# Fitting a nanobody to a clostridial HPr protein

Our starting design was a 119-residue nanobody directed at an HPr family phosphocarrier protein from Clostridia. All the structures and outcomes we discuss were computed, so real binding may differ.

Target: MVTEKFTVKNEQGLHMRPAGVLSKAAAKYPCEVKLNVGDKQINAKSIMMIIGGCIKCGMEVEVVCNGEQETECLAELKELFLSGFGE

Starting nanobody: EVQLVESGGGLVQPGGSLRLSCAASGFTDDDHLDSWVRQAPGKGLEWVSYILDSVGVINYADSVKGRFTISRDNSKNTLYLQMNSLRAEDTASYYCARISDSLGLIPVWGQGTLVTVSS

A model of the two together, with the target as the first chain:
């Protein structure tokens, strides 16, 4: 299990497009991918759960990858958070 | 006024095929998360498939993988569900739903179209 915290840079938060990019990237990996935001835990492979999480600009998100290829997964997701999901 | 209108439902024999359409109008965003949701008689809602073209996200429920294909024609503002190898358990009302950023990420629903798979 590997984890890292990121702050959401996107002005509109993890709205539809960033949520899509995140879920697509997470889905490439066999490991579990969860987002901890406050007291909520969100399945990062589900665009619908990410959108329902109402993750806004400036919120801190802990990414938890657990399983096969967890390190590669976290590295890719880190790049996405740091780049604002291409926004 | 935003609107989604489904069509293409009907009666079909097991093993047959149908193509559902969902015509969208009144939406101002260029990007949408579109989905098909079904409700079998007397049952709850079941997500069937969703698509977000701009990111290349497409997903299916396990019960329909390999048999159903979701697609969009953006020039016609129309969402499709190609249903092949239909089974009796696919009998349901099929609804399209659309999420757009400008509408606060709240789904807009169509009225539904009935698919009956029976001998």
């Amino acid at each position: 299990m590997v984890t890292e915290k990121f702050t959401v840079k996107n002005e509109q938060g993890l709205h539809m497009r960033p949520a899509g990019v995140l879920s697509k990237a997470a889905a490439k990996y066999p490991c579990e991918v969860k987002l901890n935001v406050g007291d909520k835990q969100i399945n990062a492979k589900s665009i619908m759960m990410i959108i329902g999480g109402c993750i806004k600009c400036g919120m801190e998100v802990e990414v938890v990858c657990n399983g096969e290829q967890e390190t590669e997964c976290l590295a890719e997701l880190k790049e996405l958070f740091l780049s604002g999901f291409g926004e | 006024e935003v609107q989604l209108v489904e069509s293409g439902g009907g009666l079909v024999q097991p093993g047959g095929s149908l193509r559902l359409s969902c015509a969208a109008s009144g939406f101002t965003d260029d990007d949408h998360l579109d989905s098909w949701v079904r409700q079998a008689p007397g049952k709850g809602l079941e997500w069937v498939s969703y698509i977000l073209d701009s990111v290349g996200v497409i997903n299916y429920a396990d019960s329909v993988k390999g048999r159903f294909t979701i697609s969009r024609d953006n020039s016609k503002n129309t969402l499709y569900l190609q249903m092949n190898s239909l089974r009796a358990e696919d009998t349901a009302s099929y609804y399209c739903a659309r999420i757009s950023d400008s509408l606060g990420l709240i789904p807009v629903w169509g009225q539904g179209t009935l698919v009956t798979v029976s001998s």

We number each chain sequentially, without an antibody numbering scheme.

The nanobody sat across two helical stretches of the target. On one, binder D31, L33, L52 and D101 surrounded target M16, and D101 hydrogen-bonded to the neighbouring target loop residue H15. Binder V55 lay over target R17, G20 and V21, with a backbone hydrogen bond to K24, while binder V57 also met G20. On the other stretch, binder L33 and Y50 covered target I47 and M48, binder W47 and I99 also reached M48, and binder L105 rested against target I51.

A script chose the substitutions, each time applying them to the best design so far, the incumbent.

## 1. H32Y + L52M

Judged against the starting design, H32Y + L52M improved predicted binding. In CDR1, residue 32 only grazed target M16, before and after. In CDR2, M52 kept the leucine's contact with M16, and its flexible chain may have fitted that methionine better.

Elsewhere, binder L105 gained target M16, while binder D31, V55 and V57 lost their packing against target M16, R17 and G20, respectively. We cannot divide the credit, and both substitutions were carried forward.

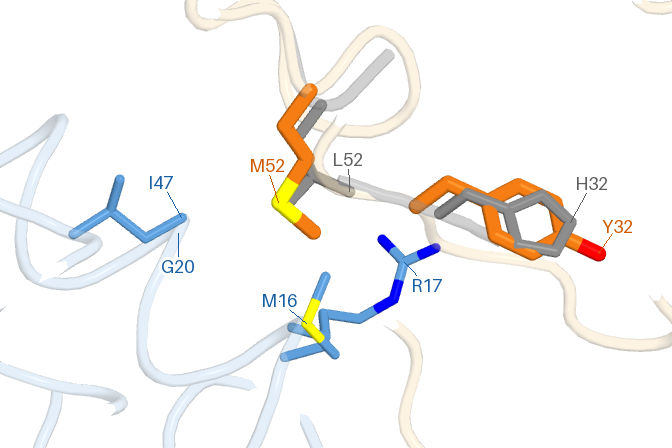
L52M and H32Y near target M16, R17, G20 and I47, with old side chains in gray, new ones in orange and target residues in blue. In every panel, a dashed line is a polar contact in that particular model; the text counts only contacts that most of the models share.

## 2. L33I + V57I

Predicted affinity rose with L33I + V57I. In CDR1, residue 33 kept target I47 but traded M48 for M16. In CDR2, V57 had only brushed target G20 and K24, whereas I57 settled against both. Glycine leaves room on a helix surface, and the extra carbon plausibly helped fill it. This pair joined the incumbent.

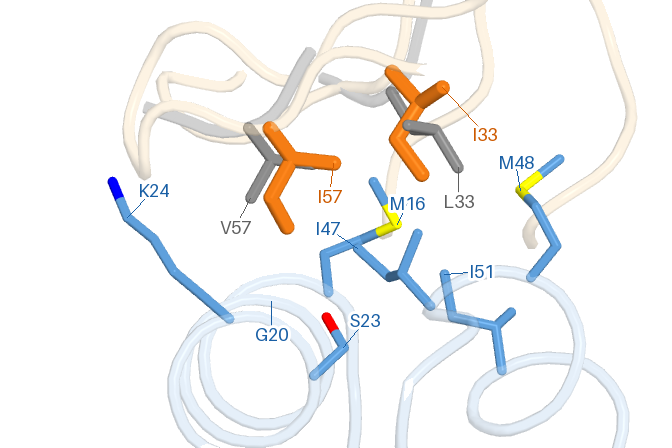
L33I and V57I with target M16, G20, K24, I47 and M48.

## 3. I33L + V55L + I99T

I33L + V55L + I99T made the nanobody stickier in the model. The restored L33 returned from target M16 to M48, keeping I47. L55 added target R17 to its G20 contact and retained the backbone bond to K24. In CDR3, T99 gave up the isoleucine's contact with target M48 and only skimmed M16 and I51.

Binder L105 also gained target H15, while binder D31 lost packing against target R17. Leucine's longer reach at 55 is one possible source of the gain. All three substitutions were kept.

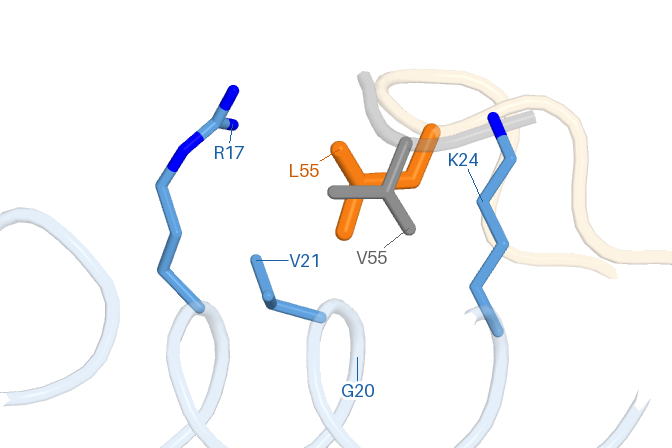
V55L beside target R17, G20, V21 and K24.

## 4. L55E + S100D + L105N

Against the incumbent, L55E + S100D + L105N greatly diminished predicted binding. E55 kept target G20 and the backbone bond to K24 but exchanged R17 for V21, forming no salt bridge with either basic residue. In CDR3, D100 remained marginal to target M16, and N105 held only I51, losing H15 and M16. Replacing two leucines with polar residues probably cost hydrophobic burial. The incumbent stayed.

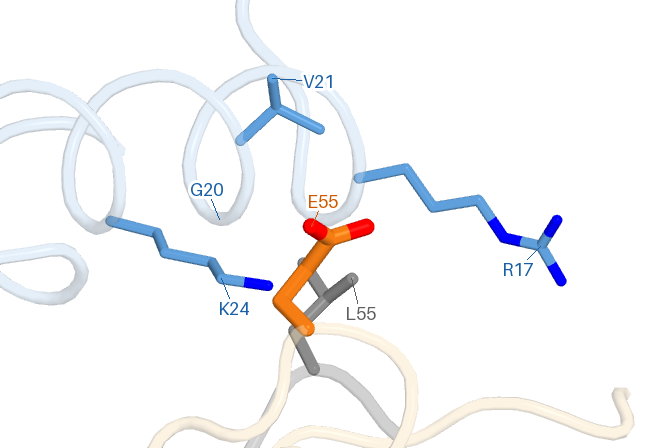
L55E beside target R17, G20, V21 and K24.

## 5. L103G + L105M

Predicted affinity was essentially unaltered by L103G + L105M. CDR3 residue 103 had no lasting target contact in either form. M105 reproduced the leucine's contacts with target H15, M16 and I51, suggesting that another sizeable nonpolar chain could do the same job. Binder D31 gained packing against target R17, but with no clear benefit overall, neither substitution was kept.

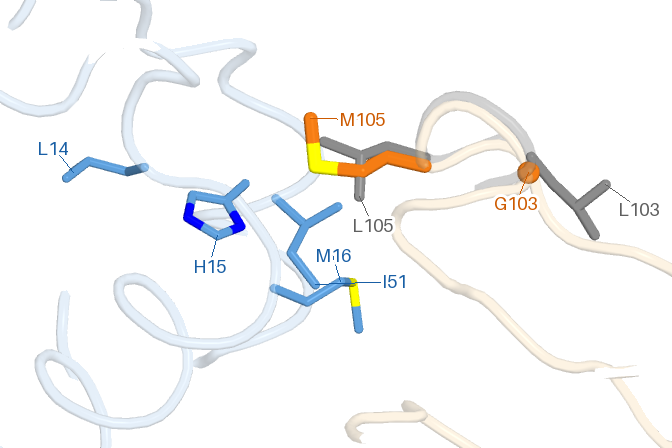
L105M and L103G with target L14, H15, M16 and I51.

## 6. Y50F + I57R

Y50F + I57R left the nanobody far less sticky in the model, with no reliable placement and hence no new contacts to read. In CDR2, Y50 had covered target I47 and M48, and phenylalanine removed its hydroxyl. Arginine at 57 put a long, positive chain where isoleucine had met target G20 and K24. Repulsion from that lysine is plausible but unproven. We retained the incumbent.

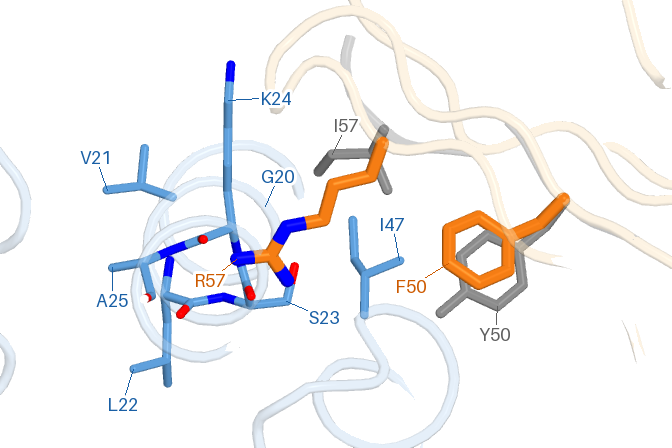
Y50F and I57R laid onto the earlier design's pose, near target G20, S23, K24 and I47.

## 7. L55A + S102A

Compared with the incumbent, L55A + S102A sharply reduced predicted binding. A55 preserved the backbone bond to target K24 but lost R17 and G20. CDR3 residue 102 had no stable target contact either way. The likelier cause was therefore the missing leucine side chain, although an effect on CDR3 shape remains possible. The pair was dropped.

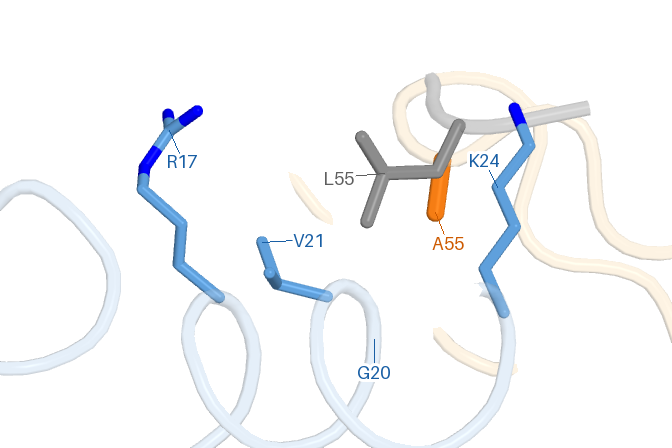
L55A beside target R17, G20, V21 and K24.

## 8. L33F + S100G

Predicted affinity was severely compromised by L33F + S100G. F33 kept target I47 and M48 and added M16, while G100, like the serine, only grazed M16. However, binder D31 lost the salt bridge it made to target R17 in the incumbent. The bulky ring may have disturbed CDR1, or glycine may have loosened CDR3. Extra contact did not mean a better design, and the incumbent stood.

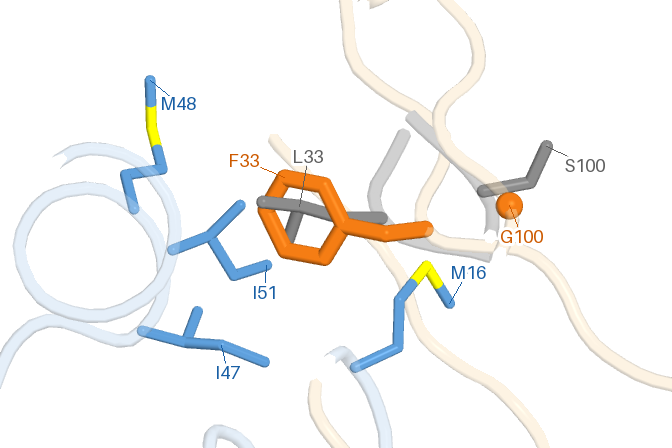
L33F and S100G with target M16, I47, M48 and I51.

## 9. N59D + L105Q

N59D + L105Q made the nanobody much less sticky in the model. In CDR2, N59 had brushed target K45, yet D59 made no persistent contact despite its complementary charge. Q105 retained target I51 but lost H15 and M16, just as asparagine had. Glutamine is about as long as methionine, so polarity seems a likelier problem than reach. Neither substitution was retained.

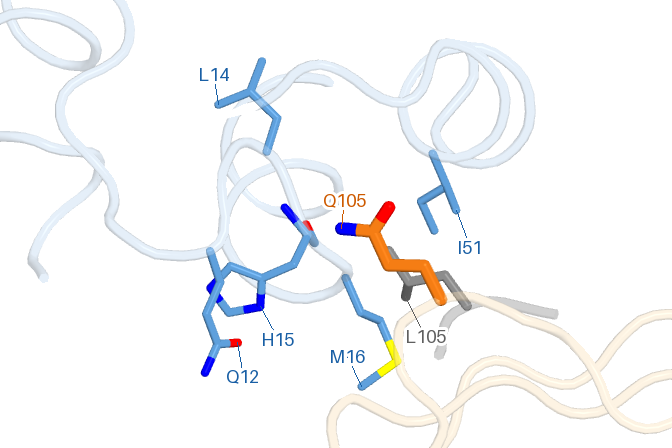
L105Q near target H15, M16 and I51.

## 10. Y50F + T99W

Judged against the incumbent, Y50F + T99W greatly weakened predicted binding. F50 held target M48 but lost I47. W99 pressed against target M16 and I51, which threonine had only skimmed, and the whole pose shifted.

Binder L33 exchanged target M48 for M16, and binder I57 reached target I47. Binder D101 gained a salt bridge to target R17 but lost its hydrogen bonds to H15 and the M16 backbone. Tryptophan may have wedged the surfaces out of register, though Y50F could also have contributed. The incumbent remained.

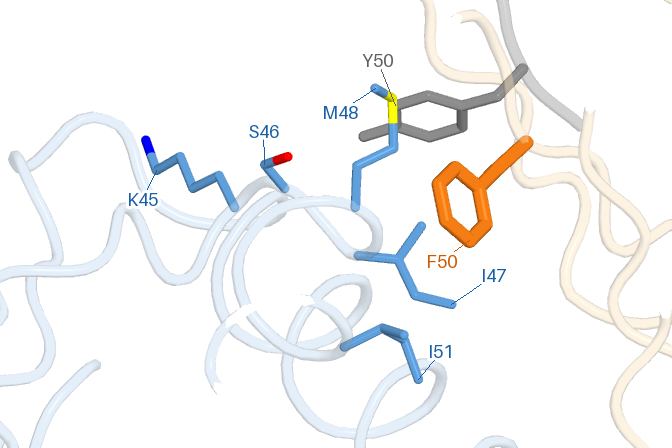
Y50F near target K45, S46, I47, M48 and I51.

## 11. Y32R + L55Y + N59L

Predicted affinity fell steeply with Y32R + L55Y + N59L, and no trustworthy pose emerged. Y32 and N59 had been peripheral, near target M16 and K45 respectively, whereas L55 had lain against target R17 and G20. A tyrosine ring may have been too large there, but the other substitutions cannot be cleared. All three were discarded.

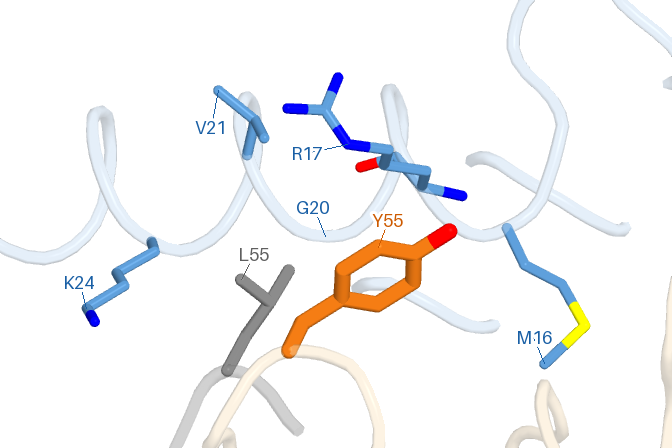
L55Y with target M16, R17, G20, V21 and K24.

## 12. M52W + S100I

M52W + S100I rendered the nanobody far less sticky in the model, leaving its position uncertain. M52 had nestled against target M16, and S100 had just reached that residue. Both replacements added rigid or branched bulk, which may have crowded the target methionine. The incumbent was unchanged.

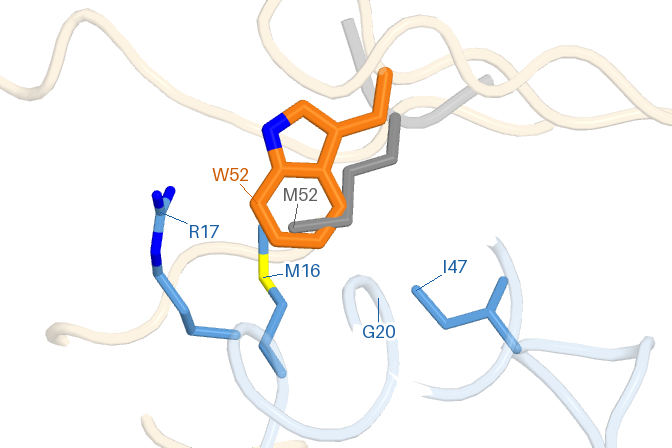
M52W near target M16, R17, G20 and I47.

## 13. D31S + N59K + D101P

Relative to the incumbent, D31S + N59K + D101P greatly diminished predicted binding, with no dependable pose. Serine removed the charge that had paired D31 with target R17. Proline removed the carboxylate of D101, a residue that had hydrogen-bonded to target H15 and the M16 backbone. K59 introduced a positive charge where asparagine had approached target K45. Any of these could have hurt, and none was kept.

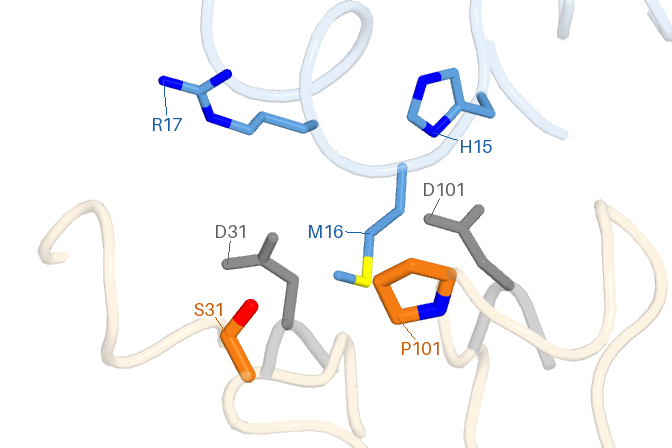
D101P and D31S with target H15, M16 and R17.

## 14. Y50I + M52E + T99V

Predicted affinity was heavily compromised by Y50I + M52E + T99V, and the complex could not be placed convincingly. I50 lacked the ring that had covered target I47 and M48, while E52 put a charge where methionine had met nonpolar target M16. These seem likelier causes than the similar-sized valine at 99, a position that had only skimmed target M16 and I51. We kept the incumbent.

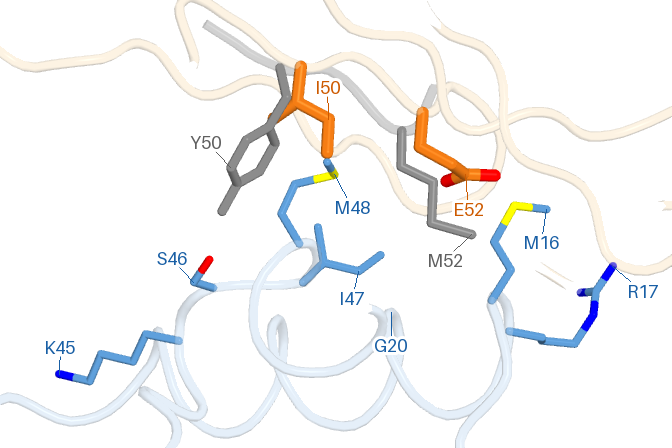
Y50I and M52E near target M16, R17, I47 and M48.

## 15. M52L + L105G

M52L + L105G left the nanobody much less sticky in the model. L52 still met target M16, as it had at the start. G105 lost target H15 and M16 and scarcely reached I51. Binder D31 gained target M16, but the missing side chain at 105 probably mattered more, consistent with the asparagine and glutamine designs. This pair was set aside.

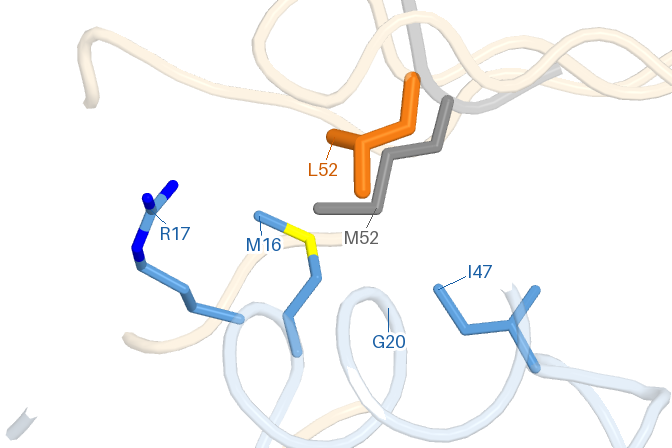
M52L near target M16, R17, G20 and I47.

## 16. L55A + N59Y + S100R

Against the incumbent, L55A + N59Y + S100R sharply lowered predicted binding and gave no credible pose. Alanine again removed the side chain that had covered target R17 and G20. Y59 and R100 added bulk at positions that had only grazed target K45 and M16, respectively, possibly compounding that loss. The incumbent held.

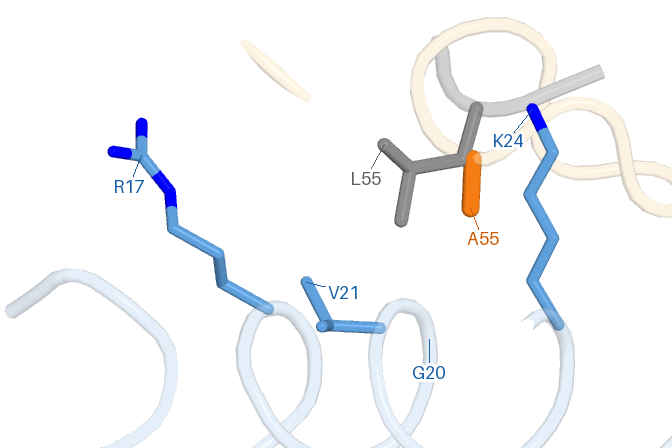
L55A with target R17, G20, V21 and K24.

## What this target wants

The best design overall was design 3, which differed from the start by H32Y + L52M + V55L + V57I + I99T. Its predicted binding was far better than the starting nanobody's, and its interface was modelled with confidence.

Final nanobody: EVQLVESGGGLVQPGGSLRLSCAASGFTDDDYLDSWVRQAPGKGLEWVSYIMDSLGIINYADSVKGRFTISRDNSKNTLYLQMNSLRAEDTASYYCARTSDSLGLIPVWGQGTLVTVSS

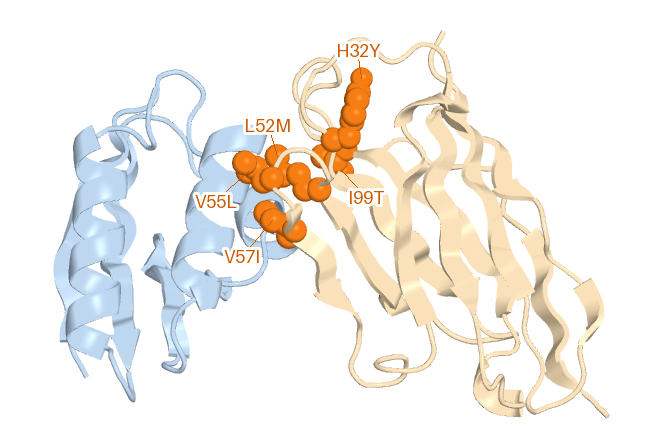
The whole final complex, with the target in pale blue, the binder in pale orange and side chains that differ from the start as orange spheres.

The predictions favored medium-sized nonpolar side chains along the target helices: binder M52 against target M16, binder L55 over target R17 and G20, and binder I57 against target G20 and K24. At binder position 105, leucine or methionine spanned target H15, M16 and I51. Binder L33 and the aromatic Y50 covered target I47 and M48.

They also favored keeping two binder aspartates, D31 for its salt bridge to target R17 and D101 for its hydrogen bonds to target H15 and the M16 backbone.

On the binder, they argued against shrinking 55 or 105, putting charged or polar residues at 52, 55, 57 or 105, and adding large rings at 33, 52, 55 or 99. Every design that altered Y50, N59 or S100 also fared much worse. Because substitutions always came in groups, these preferences remain inferences about the individual positions.